The target is a transcriptional repressor from Aquimarina.

Target sequence: MSAIVLKKIGIRPTTNRILIYNYLSTEKKAVSLSDLESCFASMDRATLYRTIKIFEEAQLVHQIDDGSGIPKYARCNQNAVAPSHDDTHLHFHCLKCKKTSCLTNCQIPKIQVPNHYQVSEVTMMIKGTCDECSRA

Starting antibody Fv, numbered sequentially along each chain: VH: QVHLQQSGAELMKPGASVKISCKATGYYIDDYILEWVKQRPGHGLEWLGEIGDEDGGIHYNEKFKGKATFTTDTSSNTAYMQLSSLTSEDSAVYYCSRGSRYGPMAYWGQGTSVTVSS VL: DIVMTQATPSIPVTPGESVSISCRSNKSLVDSDGYTYLYWFLQRPGQSPRLLIFRASNRLSGVPDRFSGSGSGTAFTLRISRVEAADVGIYFCLQSLELTFTFGAGTKLELK

The predicted pose of the binder on its target:
Amino acid sequence: MSAIVLKKIGIRPTTNRILIYNYLSTEKKAVSLSDLESCFASMDRATLYRTIKIFEEAQLVHQIDDGSGIPKYARCNQNAVAPSHDDTHLHFHCLKCKKTSCLTNCQIPKIQVPNHYQVSEVTMMIKGTCDECSRA
Amino acid sequence: QVHLQQSGAELMKPGASVKISCKATGYYIDDYILEWVKQRPGHGLEWLGEIGDEDGGIHYNEKFKGKATFTTDTSSNTAYMQLSSLTSEDSAVYYCSRGSRYGPMAYWGQGTSVTVSS
Amino acid sequence: DIVMTQATPSIPVTPGESVSISCRSNKSLVDSDGYTYLYWFLQRPGQSPRLLIFRASNRLSGVPDRFSGSGSGTAFTLRISRVEAADVGIYFCLQSLELTFTFGAGTKLELK
């Protein structure tokens, strides 16, 4: 399945790229390069970084600044081949567990920008206590 | 600023071989699948195949198996297509092309004209 | 191989007219993911093909909104309202559901 997605967008579907994309497709939280190193100990950091950059350039993943000073990455959507306009990304950063996730099914305010601007992406970061940490 | 720059026009004799280059800028050529396409006057566009697939790296259109050979050179970021045993049927414009998240063949080289004289 | 048919090789038009270009496949182009793997390209005289419409009905950024794609699993239409001189060229459909990828024979749009 992941190999087909990569091929449909023209990315050469190497074994490493298939494994990394499959992991990102199932992971609900944003991950750092160090998180990927932990999951894929047989891959060096350069390979992981290059793969993430390829995925970011192809808009399979997006980079998240959650205020930690460490870049995080999350999958853009389940359908990488779907058209992407007016993309809006709502993220939640838990102050207790420090995990960052993408929130779906949330209403996001519409923002008007000055004339002649073309909006490519809107991101919003909410910080607080996640549902898991609230139950603990 | 993905760009594909192809080599110039070729005038060839029947039975010869020709090698067409496609130099990529704005990305590493080994990161994406590259398509090759033939365009003859009156015959439209024909997909010759692709290079960069995980399974063996190359898929040829069966019609052109043995006629076309695809290679890449990572050090020069350049793809090549060799056409062997040229005949007048090989007179065409040949394109290299790369996909994007929107689909296959979103970026095209400028084309290389090959003319095989009788 | 999937056969792509563009039955009309040439359409003469007057600037300002609307035109429809047809493309048919001998097999449904809908994949298990629900998407239709049908694409429209324009090749202007002396130029390489340019992708206009992806997955049957989605316009690429920078393509004027007078271009629209539509269709069901085996029958597809590219509509161009208010044709302009810049629209002259050959329009191809492409399927990418299966290797071997296959193109329609093309429909040439000509100004009268």

Every structure and binding outcome here comes from computation, not experiment.

## Step 1: VH Y32P/R101L

VH Y32, in CDR-H1, lies against target G10, I11 and I54. VH R101, in CDR-H3, touches target I9 and hydrogen-bonds to Q59. The predicted binding call for Y32P/R101L is a large loss.

The variant cannot be placed reliably on the target, so its contacts are unknown. Proline may distort the loop, and leucine cannot form arginine's side-chain hydrogen bonds, but the two effects are not separable. The starting sequence remains the working design.

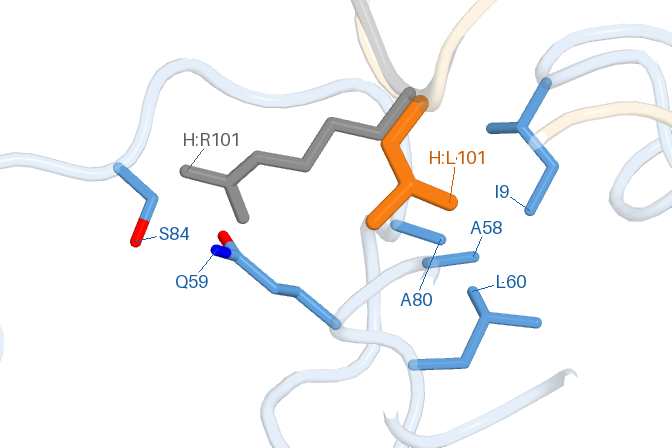
VH R101L laid onto the starting pose near target I9, A58 and Q59, with the old side chain gray, the new one orange and target residues blue. The close-ups each come from a single predicted structure, whose polar contacts are dashed; only those that persist from model to model count as bonds in the text.

## Step 2: VH I58A

VH I58, in CDR-H2, has no persistent contact with the target. Carrying I58A, the modelled complex appears more stable than that of the working design.

Alanine makes no lasting contact either. Elsewhere, VH I33 gains contact with target I11, and VH D53 trades its salt bridge to target K7 for a backbone hydrogen bond with R12. The benefit is presumably indirect, perhaps from the loop settling differently. I58A is carried forward.

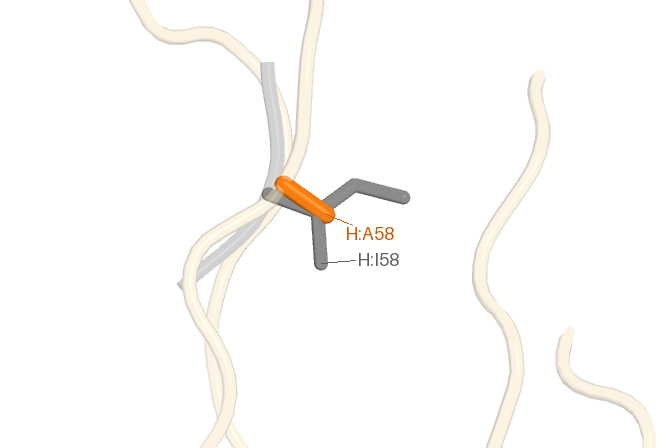
VH I58A, with no target residue near enough to be drawn.

## Step 3: VH E54I

VH E54, in CDR-H2, rests against target T14 and hydrogen-bonds to T15. Here E54I keeps predicted binding about steady.

Isoleucine meets target P13 and I18 instead, while VH D53 returns to target K7 and gives up its bond with R12. Nonpolar contact seems to make up for the lost polar one. The substitution is not kept.

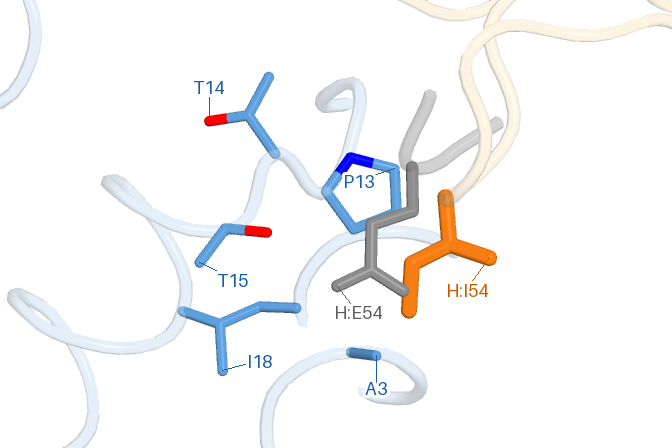
VH E54I beside target P13, T14, T15 and I18.

## Step 4: VH R101L/VL R55I

VH R101 now hydrogen-bonds to target Q59 and the backbone of A82. VL R55, in CDR-L2, bonds to the backbone of target V81. It would seem that replacing both leaves predicted affinity far lower.

No dependable bound arrangement emerges. Aliphatic side chains cannot donate hydrogen bonds to the target's backbone, which may explain the loss. R101L is shared with step 1, but neither step isolates it. Both arginines stay.

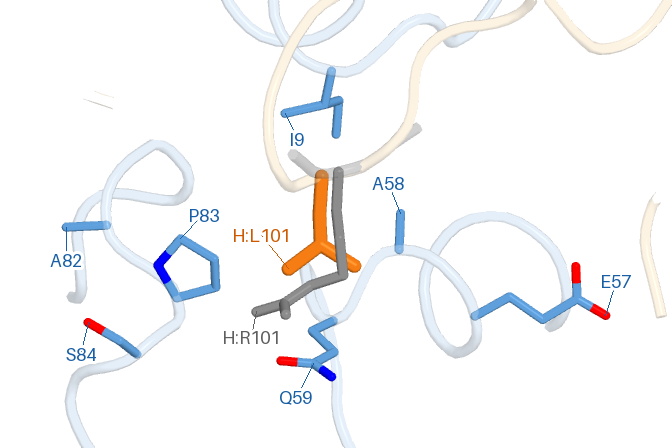
VH R101L near target I9, A58, Q59 and A82.

## Step 5: VL Y37F

The binder is changed by VL Y37F, in CDR-L1, where tyrosine both leans on target K8 and hydrogen-bonds to it. What follows for predicted binding is impairment.

Phenylalanine keeps the ring contact without the hydrogen bond, and VH I33 loses touch with target I11. The hydroxyl probably helps accommodate the lysine's charged tip, though the shift in VH may also contribute. VL Y37 stays.

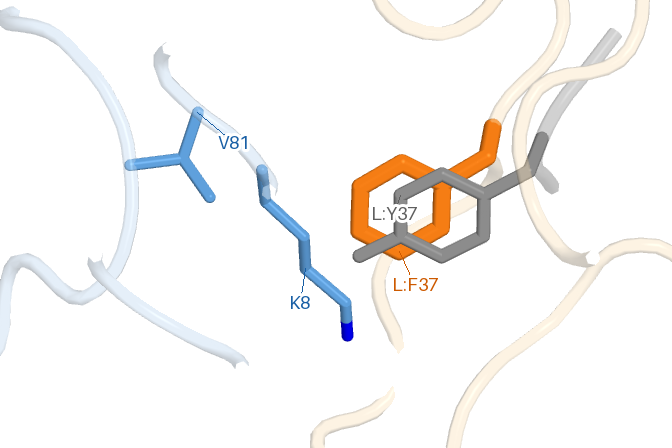
VL Y37F with target K8 and V81.

## Step 6: VL D31Y

VL D31, in CDR-L1, forms a salt bridge with target K8. Computed against the working design, D31Y is essentially flat for binding.

Tyrosine reaches target I4. Target K8 also loses its salt bridge with VL D33 and its hydrogen bond with VL Y37, but gains a bond to the backbone of VL S96. The new contacts apparently compensate, suggesting that this lysine can be held in more than one way. The working design is unchanged.

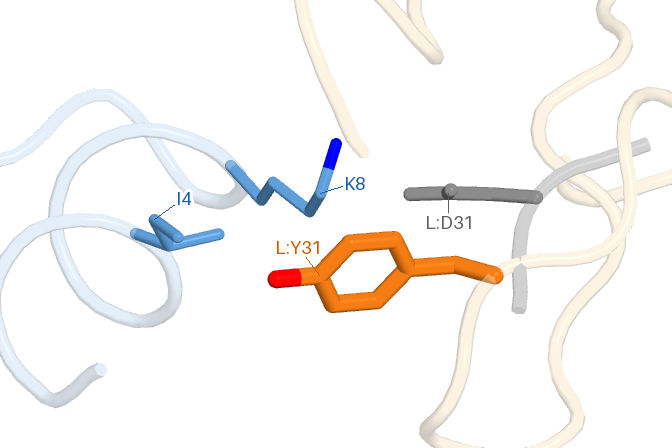
VL D31Y with target I4 and K8.

## Step 7: VH G52D/S100A

VH G52, in CDR-H2, only grazes target R12 and P13, as VH S100, in CDR-H3, does target K8 and I9. The predicted binding call for G52D/S100A is no appreciable change.

Aspartate forms a salt bridge with target K7, while alanine stays at the fringe of target K8, I9 and G10. VH I33 adds contact with target R12, and VH R101 adds a main-chain hydrogen bond with target I9. These additions do not explain the level result, and the substitutions could be offsetting each other. Neither is kept.

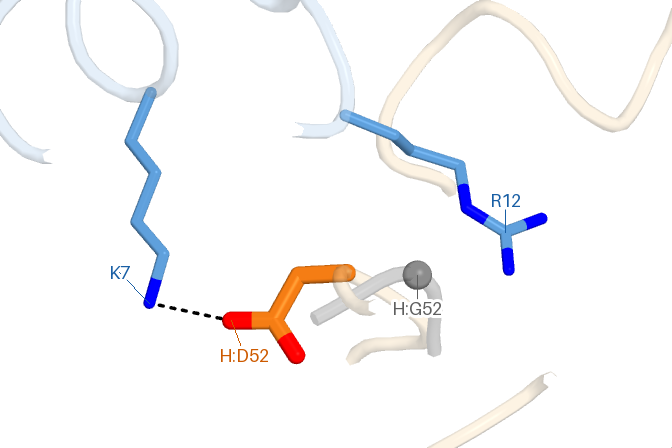
VH G52D with target K7 and R12.

## Step 8: VL Y35N

VL Y35, in CDR-L1, lies across target loop residues N79, V81 and A82. Carrying Y35N, the modelled complex appears about as stable as that of the working design.

Asparagine retains only a glancing contact with target V81. The ring therefore seems dispensable in this background, at least when a neutral polar group replaces it. The working design keeps tyrosine.

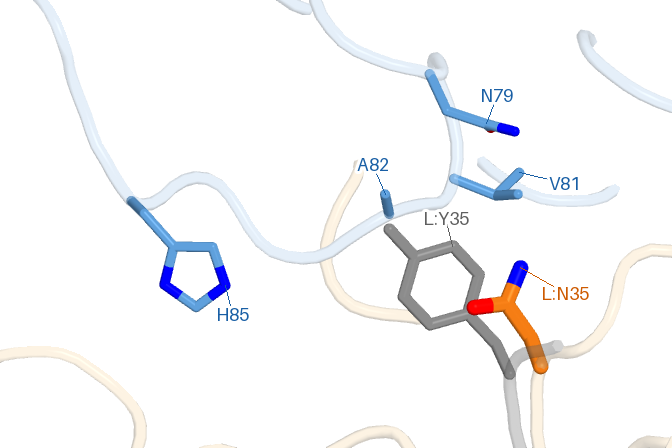
VL Y35N near target N79, V81, A82 and H85.

## Step 9: VH Y32L/E54M

VH Y32 covers target G10, I11 and I54 and now hydrogen-bonds to E57, while VH E54 engages target T14 and T15. Here Y32L/E54M sharply lowers predicted binding.

Leucine still touches target G10 and I11 but no longer reaches the helix bearing I54 and E57. Methionine contacts only target I18, and VH D53 loses its backbone bond with target R12. Because VH position 54 tolerated isoleucine, the missing aromatic ring is the likelier cause, although this pair cannot establish that. Both substitutions are dropped.

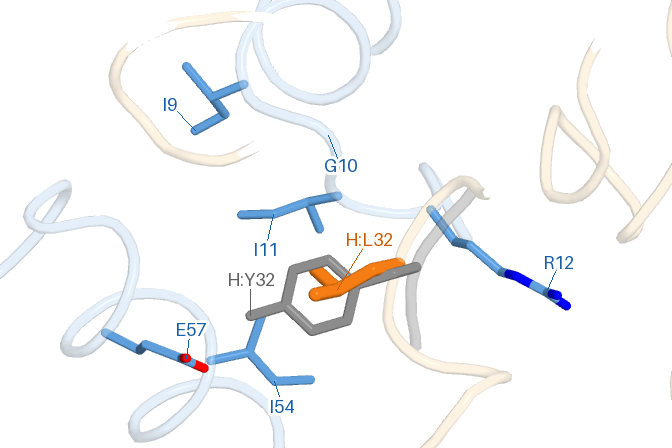
VH Y32L among target G10, I11, I54 and E57.

## Step 10: VH G52S

VH G52 sits just within reach of target R12 and P13. It would seem that G52S leaves predicted affinity higher.

Serine itself only brushes target K7, R12 and P13. Around it, VH I33 gains contact with target R12, VH D53 regains its salt bridge with target K7, and VH E54 bonds to the backbone of target T15. VH D31 loses its close packing against target R17. A small side chain may steady CDR-H2 in a shape that positions its neighbours better. G52S joins I58A in the working design.

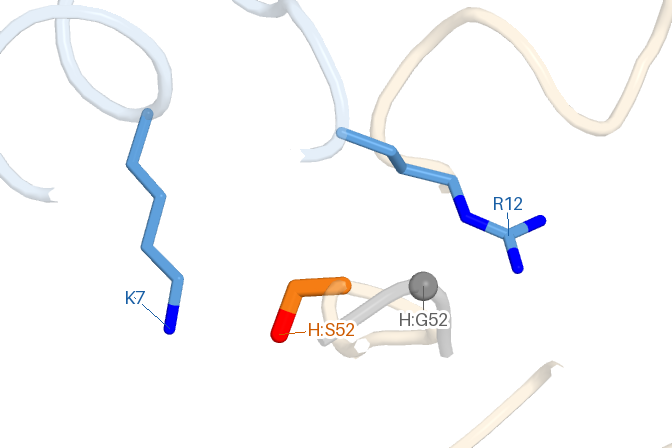
VH G52S with target K7 and R12.

## Step 11: VH R101T

VH R101 now contacts and hydrogen-bonds with target I9 and Q59, and also bonds to the target backbone at A58, A80 and A82. With R101T, what follows for computed binding is impairment.

Threonine touches target A58 and A82 but keeps only the hydrogen bond to A58. VL Y35 loses target A82 and P83, and VL R55 loses its bond to target V81, although VH D31 settles back against target R17. Arginine's reach probably ties several target segments together and helps present that loop to VL. R101 stays.

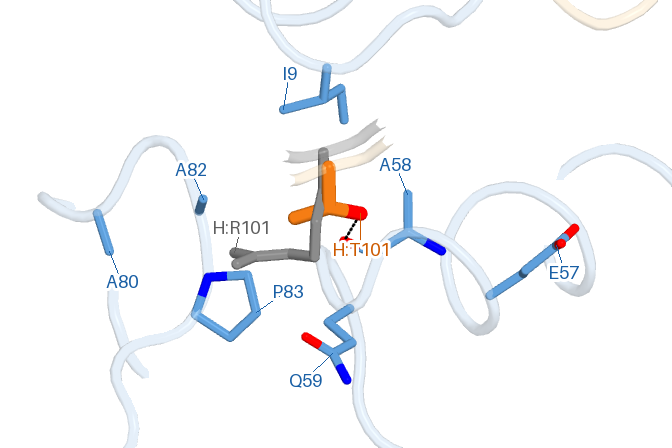
VH R101T among target I9, A58, Q59, A80 and A82.

## Step 12: VH Y32F/G99A

In the working design, VH Y32 touches just target G10 and I11, and VH G99, in CDR-H3, scarcely meets target G10. The computed outcome of Y32F/G99A is positive for binding.

Phenylalanine extends its contacts to target I54 and E57, and alanine sits against target G10. VH R98 gains a salt bridge with target E57, and VH R101 presses against target A58 while losing its hydrogen bond to Q59. Packing is lost between VH I33 and target I11, and between VL R55 and target V81.

Removing the hydroxyl may let the ring sit closer to the helix, while the added methyl may fill a small gap. Neither can be credited alone, and both are carried forward.

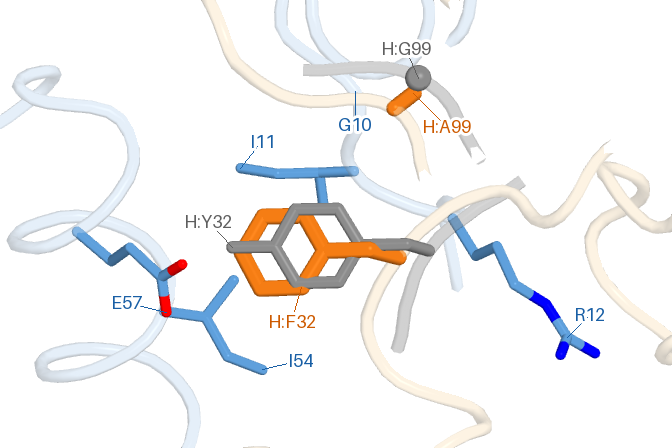
VH Y32F/G99A with target G10, I11, R12, I54 and E57.

## Step 13: VL Y35D

VL Y35 now hydrogen-bonds to target N79 and lies along V81, A82 and P83. The predicted binding call for Y35D is a loss.

Aspartate makes only marginal contact with target V81, as asparagine did without penalty in step 8. A negative charge may be costly beside this largely nonpolar stretch, or the ring may matter more in the current background. Tyrosine is retained.

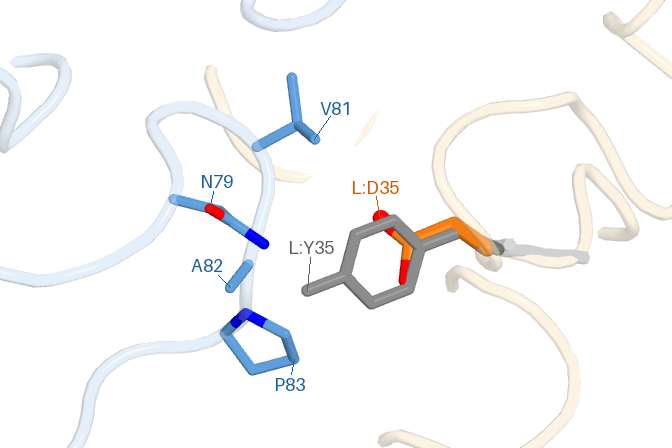
VL Y35D beside target N79, V81, A82 and P83.

## Step 14: VH R101M

VH R101 nestles against target I9, A58 and Q59, with hydrogen bonds to the target backbone at I9, A58, A80 and A82. Carrying R101M, the modelled complex appears less stable than that of the working design.

Methionine keeps the main-chain bond with target I9 and touches A58, Q59 and P83, but the other hydrogen bonds disappear. VL Y35 loses target N79 and P83, and VL N58 also loses target P83. Length alone seems insufficient without the guanidinium group's hydrogen-bond donors. The substitution is not kept.

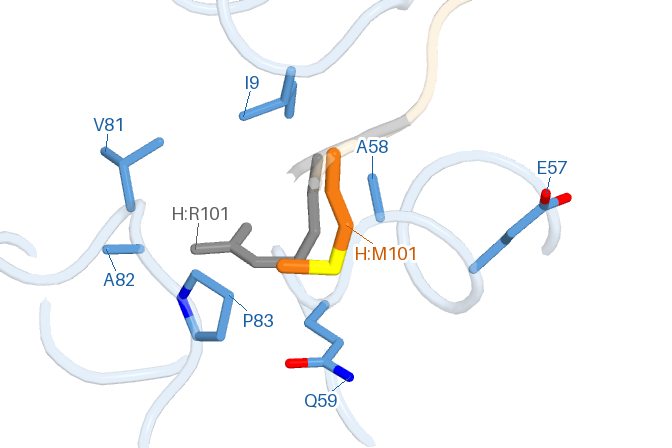
VH R101M among target I9, A58, Q59, A82 and P83.

## The resulting design

The best design carries VH Y32F/G52S/I58A/G99A with VL unchanged, and is predicted to bind far better than the start.

Final sequence: VH: QVHLQQSGAELMKPGASVKISCKATGYYIDDFILEWVKQRPGHGLEWLGEISDEDGGAHYNEKFKGKATFTTDTSSNTAYMQLSSLTSEDSAVYYCSRASRYGPMAYWGQGTSVTVSS VL: DIVMTQATPSIPVTPGESVSISCRSNKSLVDSDGYTYLYWFLQRPGQSPRLLIFRASNRLSGVPDRFSGSGSGTAFTLRISRVEAADVGIYFCLQSLELTFTFGAGTKLELK

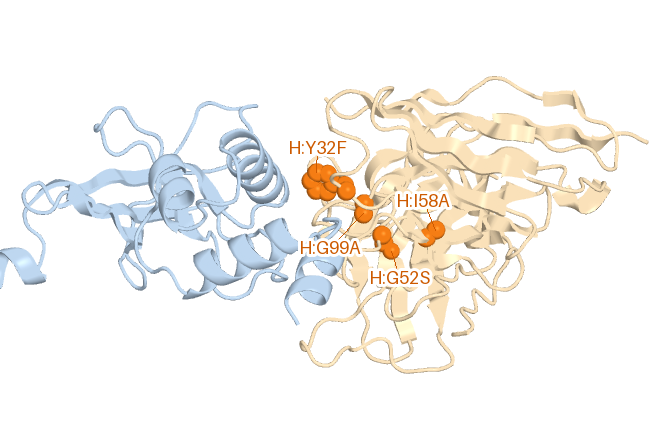
The whole final complex, with the target pale blue, the binder pale orange and the side chains that differ from the start as orange spheres.

## What this target wants

The predictions favor arginine at VH 101, bonding to the target backbone at A58, A80 and A82, and an aromatic ring at VH 32, spanning target G10, I11 and I54. Beside that ring, VH D31 and I33 pair with the target's main chain at R12 and G10. Small residues suit the supporting positions: serine at VH 52, alanine at VH 58, and alanine at VH 99 together with VH F32.

The modelled interface also matches charges, though most of these pairs were never tested. VH D30 and D31 face target R17 and R50, VH D53 meets target K7, VL D31 and D33 meet target K8, and VH R98 meets target E57. Tyrosine is favored over phenylalanine at VL 37, even though its hydrogen bond to target K8 is absent from the final model.

VH E54I, VL D31Y and VL Y35N were tolerated where tried, without predicted gain. The predictions argue against threonine or methionine at VH 101 and aspartate at VL 35. They also warn against proline or leucine at VH 32, methionine at VH 54, leucine at VH 101 and isoleucine at VL 55, although those large losses all come from paired substitutions.